Researcher: Let's begin with the surface the binder covers. The target is the small subunit of exodeoxyribonuclease 7 from Porphyromonas, and the binder is an antibody Fv. What does the contact area look like? The sequences, numbered straight along each chain, are:

Target: MATKNKTDNISKLSYDEALQEAEDILRRLENEKLPIDQVIAQSRRVASLIKHCKVKITEVSKEVDDILDDLQDDEDIRP
Starting design: VH: EVQLVESGGGLVQPGGSLRLSCAASGFTSNFQGMHWVRQAPGKGLEWVAGIFLSSGRTYYADSVKGRFTISADTSKNTAYLQMNSLRAEDTAVYYCAREGPGQIYSFEYWGQGTLVTVSS VL: DIQMTQSPSSLSASVGDRVTITCRASQFDETALSAWYQQKPGKAPKLLIYGASSLQSGVPSRFSGSGSGTDFTLTISSLQPEDFATYYCQQSSPSSSTFGQGTKVEIK

Co-folded model of the target and the binder:
């Protein structure tokens, strides 16, 4: 029986959830004295959350482009 | 001096509702998270829910999603756990806990706990 | 959710013994943080170790934490009478916090 492999818990977050978490972590990094190992670990998590946000934005941008292409007149679109 | 005091525990029938409160004092910032952790009699610790006071963002354990709601009123330094559709397996001592300064996701401060009993 | 498995579930030891408790996460999360707690009957848990290896203020230096990835260890270098308690590991991120099932340390 194959075990389902979760890549990380970030992949389950919506764009807004990931952005809000990144902002919360950044506020703590700016306003609290944290041990260096926590600073490193939390900075890496922020980078992963931002990457996830960028993936979500790219997906939305493609959907918007597809919608706009459907609405436009039959203009010359080259393959 | 930092203190957390839970209240609102009691006896409730299955399917019922209960609201827990956690009054916090002695904290100087709202950047830390507040959490609920429960412990069934004779069992281990189970994280239930968390809220980040600066953003109001909430998170839940799978076992309580859709039934429990964590919230906070920062003007009163109080966090809440609204528990709906209670089941026998929700019987536990409920602790509120708070992260300490410089301790992300680690719970430095704990209340005394409040007992919730779900029984017919 | 990540599951945390502690080993052993219980142990018997004598004062002065070196005690090692392990905790294993079901999957790797490079950004998650680990902590260790002590709990005595009728009391709230007490934070011992945060950030995998940082000793909490007021905790005796005989306690230490180590590990990375999926495997974490709490060590008590020389067990004292006040150390007989139940110990819990925790691995946390903002969206997921999980405790191990606990390890009871008893007098031999």
């Amino acid at each position: 029986m194959a075990t389902k492999n979760k890549t990380d818990n970030i992949s389950k977050l919506s764009y807004d959830e990931a952005l809000q978490e990144a902002e919360d972590i950044l506020r703590r990094l700016e306003n609290e004295k944290l041990p260096i190992d926590q600073v490193i670990a939390q900075s890496r998590r922020v980078a992963s959350l931002i990457k996830h946000c960028k993936v979500k934005i790219t997906e939305v941008s493609k959907e918007v482009d597809d919608i706009l292409d459907d609405l436009q007149d039959d203009e010359d679109i080259r393959p | 001096e930092v203190q957390l005091v839970e209240s609102g525990g009691g006896l409730v029938q299955p399917g019922g509702s209960l609201r827990l409160s956690c009054a916090a004092s002695g904290f100087t910032s709202n950047f830390q998270g507040m959490h609920w952790v429960r412990q069934a009699p004779g069992k281990g610790l189970e994280w239930v829910a968390g809220i980040f006071l600066s953003s109001g963002r909430t998170y839940y354990a799978d076992s309580v999603k859709g039934r429990f709601t964590i919230s906070a009123d920062t003007s009163k330094n109080t966090a809440y756990l609204q528990m709906n559709s209670l089941r026998a397996e929700d019987t536990a001592v409920y602790y509120c806990a708070r992260e300490g300064p410089g301790q992300i996701y680690s719970f430095e401060y704990w209340g005394q706990g409040t007992l919730v009993t779900v029984s017919s | 959710d990540i599951q945390m498995t502690q080993s052993p579930s219980s142990l018997s030891a004598s004062v002065g013994d070196r005690v090692t408790i392990t905790c294993r996460a079901s999957q790797f999360d490079e950004t998650a943080l680990s902590a260790w707690y002590q709990q005595k009957p009728g009391k709230a848990p007490k934070l011992l170790i945060y950030g995998a290896s940082s000793l909490q203020s007021g905790v005796p230096s005989r306690f230490s934490g180590s590990g990375s990835g999926t495997d974490f260890t709490l060590t008590i270098s020389s067990l004292q009478p006040e150390d007989f308690a139940t110990y819990y590991c925790q691995q946390s991120s903002p969206s997921s916090s999980t405790f191990g099932q606990g390890t009871k340390v008893e007098i031999k």

Modeller: It is mostly helix and rich in charge. One stretch of the target offers E17, Q20, E21, D24, I25, R27, R28 and N31; another offers Q38, A41, Q42, R44, R45 and S48. Loop residues E32 and L34 lie between them, and K4, D8, N9 and K12 sit near the start of the chain. The heavy chain mainly faces the first stretch and the loop, while the light chain reaches R44 and R45. None of these antibodies has been made or tested: every structure and every binding effect here is a computed prediction.

Researcher: First round: L:T31K, in CDR-L1. L:T31 packs against the target's R44 and R45 and hydrogen-bonds to R45. Is the substitution likely to hurt the interaction with the target?

Modeller: Yes, it is predicted to hurt, so the starting design stays the best design so far. The model gives no reliable placement for L:K31. A likely reason is charge: lysine is positive, and so are both arginines beside it.

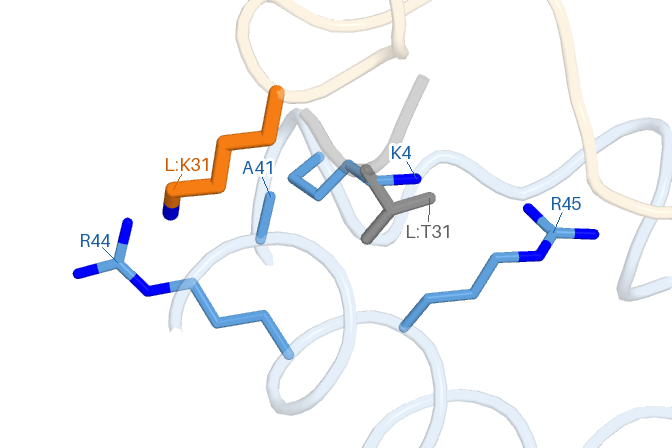
L:T31K, with the target's K4, A41, R44 and R45. Here and below, any dashes link polar atoms that lie close in one sampled model; the text follows the consensus of the predictions, so the two can differ.

Researcher: True or false: H:Q32S/H:Y105T/L:Y50L would boost affinity for the target. H:Q32 hydrogen-bonds to E32, H:Y105 lightly touches I25, R28 and Q42, and L:Y50 grazes P35 and Q38.

Modeller: False; predicted affinity goes down, and the starting design is kept. The new contacts can't be read with confidence. All three side chains lose size or polar reach, which may matter, but this round can't say which loss counts.

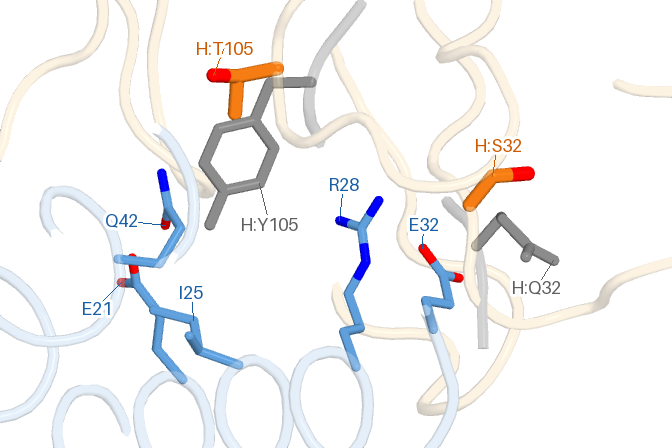
H:Q32S and H:Y105T, with the target's E21, I25, R28, E32 and Q42.

Researcher: What is the net effect on binding when the best design so far takes L:P94Q? This CDR-L3 proline packs on E21 and R45.

Modeller: A net gain, by prediction, and L:Q94 is carried forward. It packs on E21, D24 and I25 and hydrogen-bonds to R28. Glutamine probably suits this polar patch because its side chain can hydrogen-bond, which proline's cannot. H:F52 also now packs on R27, and H:Y105 on R28.

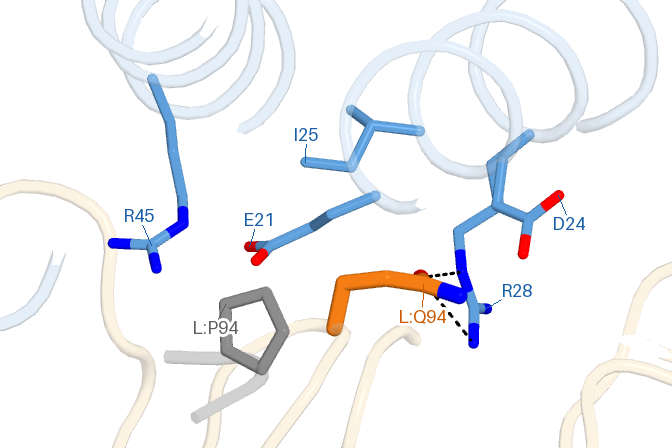
L:P94Q, with the target's E21, D24, I25, R28 and R45.

Researcher: Good or bad for binding: H:R57Y/L:T31E/L:Q94L? H:R57 packs on Q20, E23 and D24 and forms salt bridges with the two acids, though R27's like charge is close. L:T31 contacts R45 and makes a backbone hydrogen bond to Q42. L:Q94 has the contacts just described.

Modeller: Bad, and by a large margin in the predictions; the best design so far is unchanged. No trustworthy pose emerges for the trio. Losing H:R57's positive charge beside two acids and L:Q94's polar group could both contribute, but the substitutions were not separated.

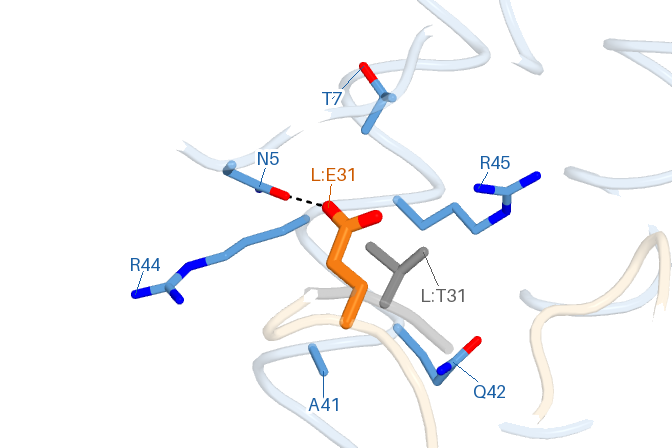
L:T31E, with the target's N5, T7, A41, Q42, R44 and R45.

Researcher: Is binding lower or higher after L:T31G? The threonine contacts are the same as in the last round.

Modeller: Higher, according to the predictions, and L:G31 is carried forward. The backbone hydrogen bond to Q42 survives, while the contacts with R45 go. Elsewhere, H:F31 packs on R27, L:I2 on N9 and L:E30 on R44, but H:F52 loses D24 and R27, and H:G102 loses its backbone hydrogen bond to E32. Perhaps the smaller residue lets the loop settle more closely; the mixed contacts don't prove it.

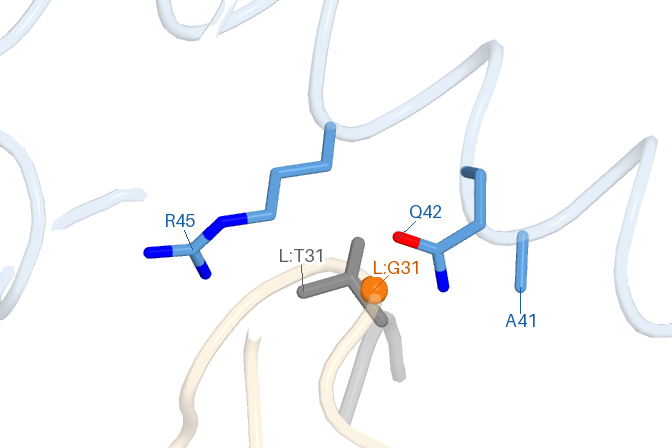
L:T31G, with the target's A41, Q42 and R45.

Researcher: Is L:L33V likely to make the binder stickier toward the target? L:L33 packs on Q38.

Modeller: No, predicted binding is essentially unchanged, and L:L33 stays. Valine only lightly meets Q38 and Q42, and L:D29 loses a hydrogen bond to N9. Both side chains are hydrophobic, which may be why so little changes.

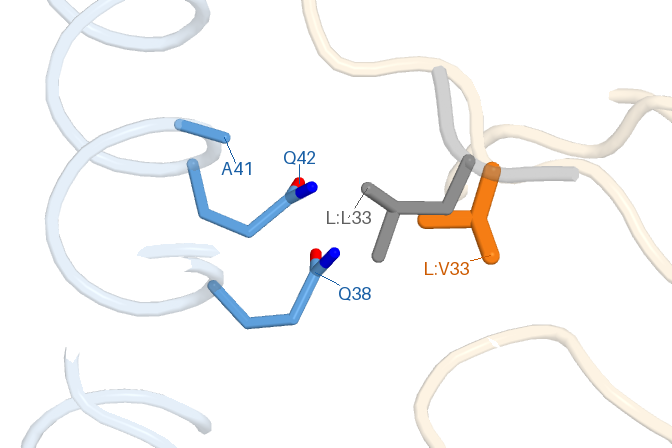
L:L33V, with the target's Q38, A41 and Q42.

Researcher: Would L:S93K be likely to hurt the interaction? The serine has only slight contact with E21 and R45.

Modeller: No, the interaction is predicted to stay about the same; L:S93 remains. L:K93 packs on R45 but brings a like charge close to it, so the added contact and the repulsion may offset each other.

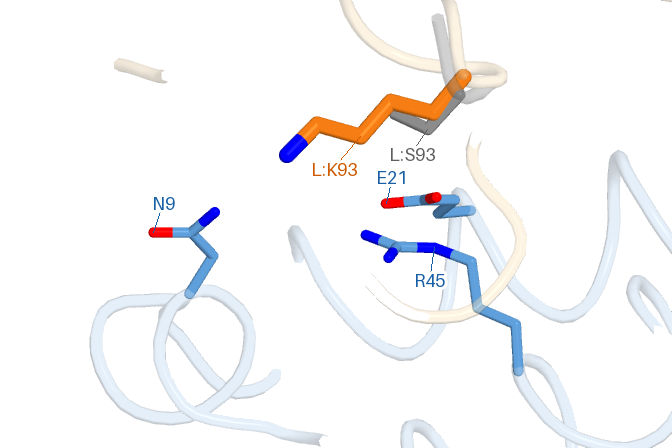
L:S93K, with the target's N9, E21 and R45.

Researcher: True or false: H:Y59K would boost affinity. H:Y59, in CDR-H2, hydrogen-bonds to D24.

Modeller: False; predicted affinity stays level, and H:Y59 is kept. H:K59 finds no lasting partner on the target, and L:Q94 stops packing on D24. New contacts from L:E30 and L:S95 to R45 may compensate.

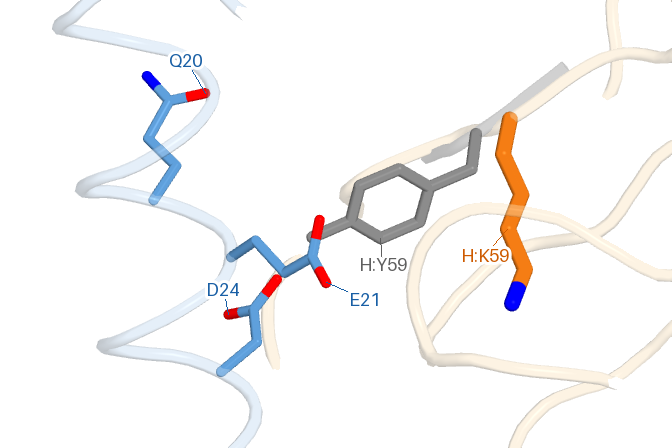
H:Y59K, with the target's Q20, E21 and D24.

Researcher: What is the net effect of H:F31R/H:R57K/H:Y59W? H:F31 packs on R27, N31 and E32, with a backbone hydrogen bond to R28. H:R57 packs on Q20 and D24, hydrogen-bonds to Q20's backbone and salt-bridges E23 and D24. H:Y59 hydrogen-bonds to D24.

Modeller: A net loss in predicted binding, so the best design so far stands. H:R31 keeps only N31, H:K57 only Q20, and H:W59 merely brushes D24. L:Q27 and L:F28 gain hydrogen bonds to K12 and N9, apparently not enough to make up for it. The combined loss of polar and packing contacts is the likely cause, with no single culprit identified.

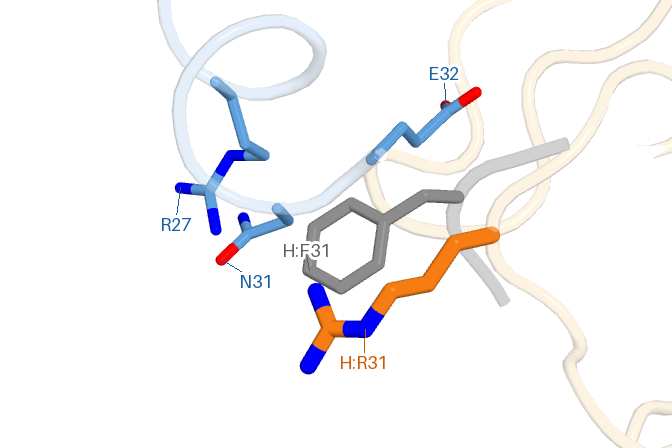
H:F31R, with the target's R27, N31 and E32.

Researcher: Good or bad for binding: H:Y105R? This CDR-H3 tyrosine packs on Q42 and hydrogen-bonds to it.

Modeller: Neither, by prediction; H:Y105 stays. The arginine sits near R28, a like charge, and H:F31 no longer packs on R27. In return, H:F52 packs on D24 and R27, and H:S54 hydrogen-bonds to R27. Those gains may balance the losses.

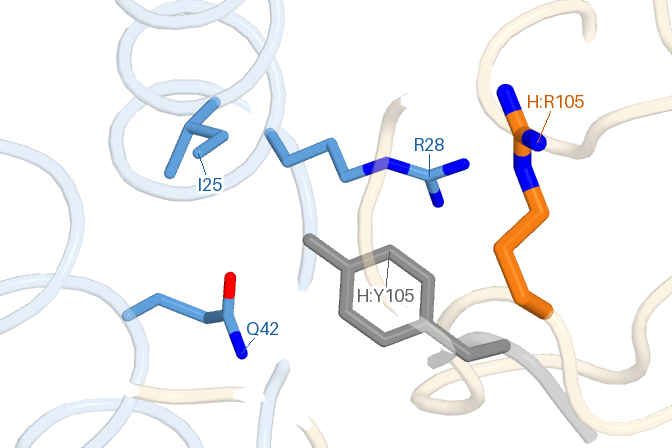
H:Y105R, with the target's I25, R28 and Q42.

Researcher: Is binding lower or higher after L:Q27R? L:Q27 lies loosely against D8, N9 and K12.

Modeller: Neither; the prediction is essentially level, and L:Q27 stays. L:R27 packs on N9 and K12 and hydrogen-bonds to N9 and to T7's backbone. Yet it also places positive charge near K12, which may cancel the benefit, and H:F31 loses R27.

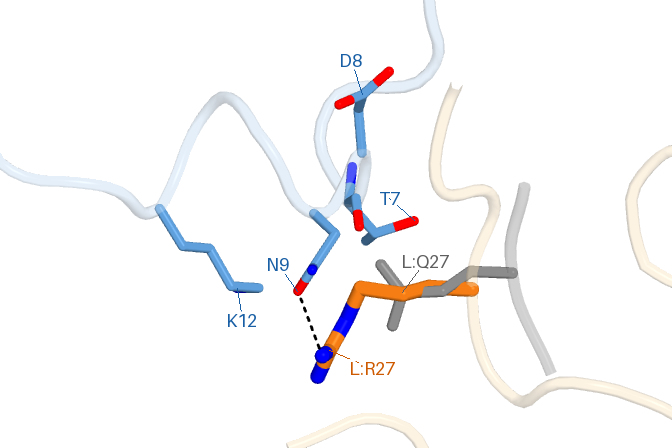
L:Q27R, with the target's T7, D8, N9 and K12.

Researcher: Is H:F31D/H:S54K/H:R57N likely to make the binder stickier? H:F31 and H:R57 have the contacts given two rounds back, and H:S54 just reaches R27.

Modeller: Yes, likely stickier in the predictions, and all three are carried forward. H:D31 only skims R28, N31 and E32, and H:K54 does the same with N31. H:N57 packs on Q20 and D24 and hydrogen-bonds to D24. H:F52 now packs on D24 and R27, and H:S55 on R27. One possible factor is that arginine's like charge no longer sits near R27, but the trio can't be divided into separate effects.

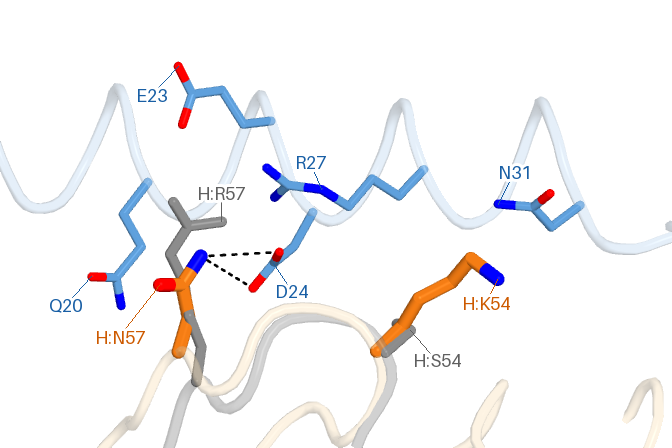
H:S54K and H:R57N, with the target's Q20, E23, D24, R27 and N31.

Researcher: Is H:T58S likely to hurt the interaction? H:T58 makes a backbone hydrogen bond to Q20.

Modeller: No, it is predicted to stay about the same, and H:T58 is kept. H:S58 makes the same bond, which comes from the backbone and so need not depend on the side chain.

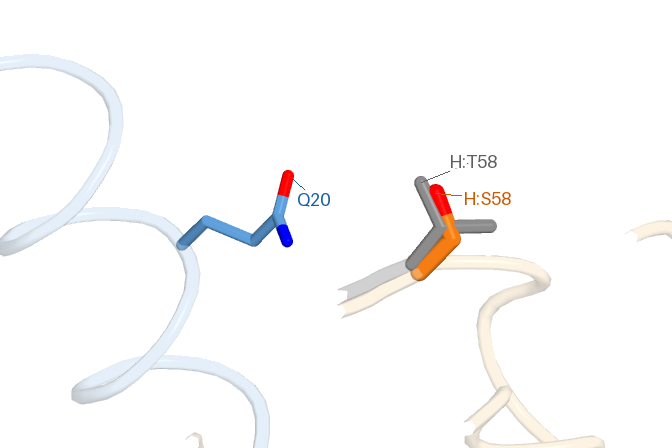
H:T58S, with the target's Q20.

Researcher: True or false: L:E30I would boost affinity. L:E30 salt-bridges K4, hydrogen-bonds to S48, packs on R44 and R45, and makes a backbone hydrogen bond to R45.

Modeller: False; affinity is predicted to stay level, and L:E30 remains. Isoleucine gives up the K4 and S48 contacts but keeps the packing and the backbone bond, which probably do much of the work here.

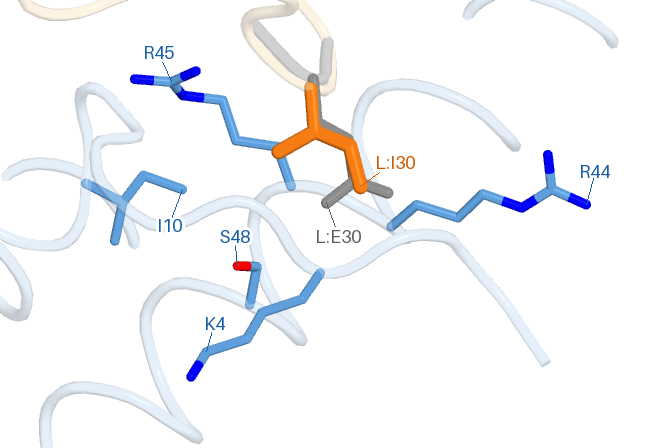
L:E30I, with the target's K4, I10, R44, R45 and S48.

Researcher: What is the net effect of H:Y105D? H:Y105 now packs on R28 and Q42 and hydrogen-bonds to Q42.

Modeller: A large net loss in predicted binding; H:Y105 stays. The aspartate's contacts can't be modelled with confidence. Aspartate is much smaller than tyrosine and probably can't replace its packing, even with an opposite charge nearby. Arginine, which is longer, held level here.

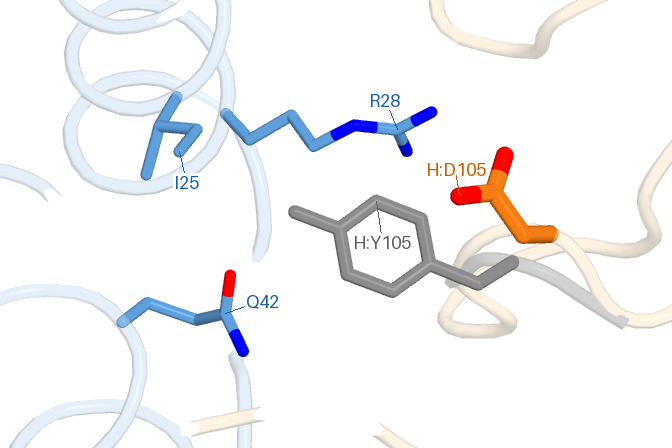
H:Y105D laid onto the earlier design's pose, with the target's I25, R28 and Q42.

Researcher: Good or bad for binding: H:I104E? H:I104 packs on R28, L34 and Q42.

Modeller: Bad, again by a large predicted margin, so H:I104 is retained. The variant has no dependable pose. A charged side chain is probably a poor replacement for a hydrophobic one beside L34.

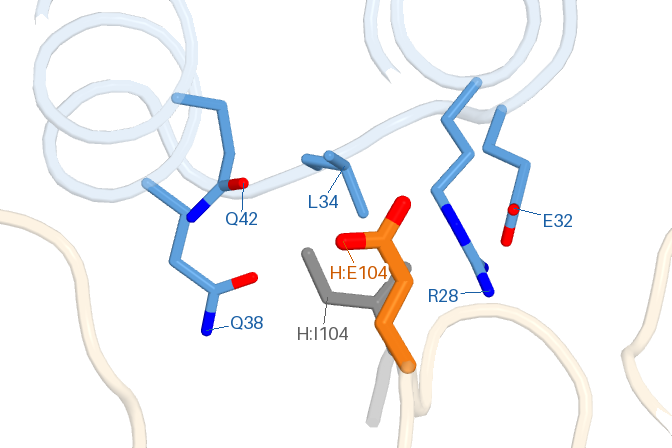
H:I104E laid onto the earlier design's pose, with the target's R28, E32, L34, Q38 and Q42.

Researcher: Which design finishes best?

Modeller: The one carrying L:P94Q, L:T31G and H:F31D/H:S54K/H:R57N. It is predicted to bind far better than the start, with a confidently modelled interface.

Final design: VH: EVQLVESGGGLVQPGGSLRLSCAASGFTSNDQGMHWVRQAPGKGLEWVAGIFLKSGNTYYADSVKGRFTISADTSKNTAYLQMNSLRAEDTAVYYCAREGPGQIYSFEYWGQGTLVTVSS VL: DIQMTQSPSSLSASVGDRVTITCRASQFDEGALSAWYQQKPGKAPKLLIYGASSLQSGVPSRFSGSGSGTDFTLTISSLQPEDFATYYCQQSSQSSSTFGQGTKVEIK

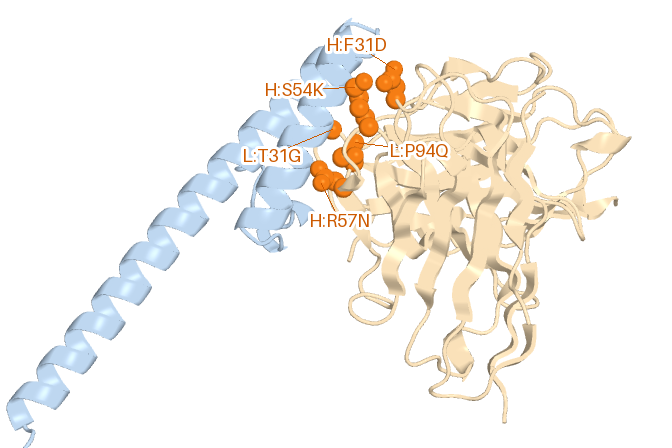
The whole final complex, target pale blue and binder pale orange, with the side chains that differ from the start as orange spheres.

Researcher: So what does this target want from a binder?

Modeller: The predictions favor a hydrophobic residue at H:104, against L34, and a large side chain at H:105, against R28 and Q42. Tyrosine and arginine score alike there; aspartate is to be avoided. At L:94 they favor glutamine, which reaches E21, D24, I25 and R28. At L:31 they favor glycine and disfavor lysine beside R44 and R45. Around D24, H:S55, H:N57 and H:Y59 supply polar contacts; asparagine at H:57 arrived with two other changes, so its own share is unknown. H:E99 offers a negative charge to R28, and L:D29 does the same for R45, though neither was varied. H:58, H:59, L:27, L:30, L:33 and L:93 each tolerated the one single substitution tried. Above all, avoid putting acid at H:104 or H:105, and don't assume that a new contact means a gain: several rounds added contacts and stayed level.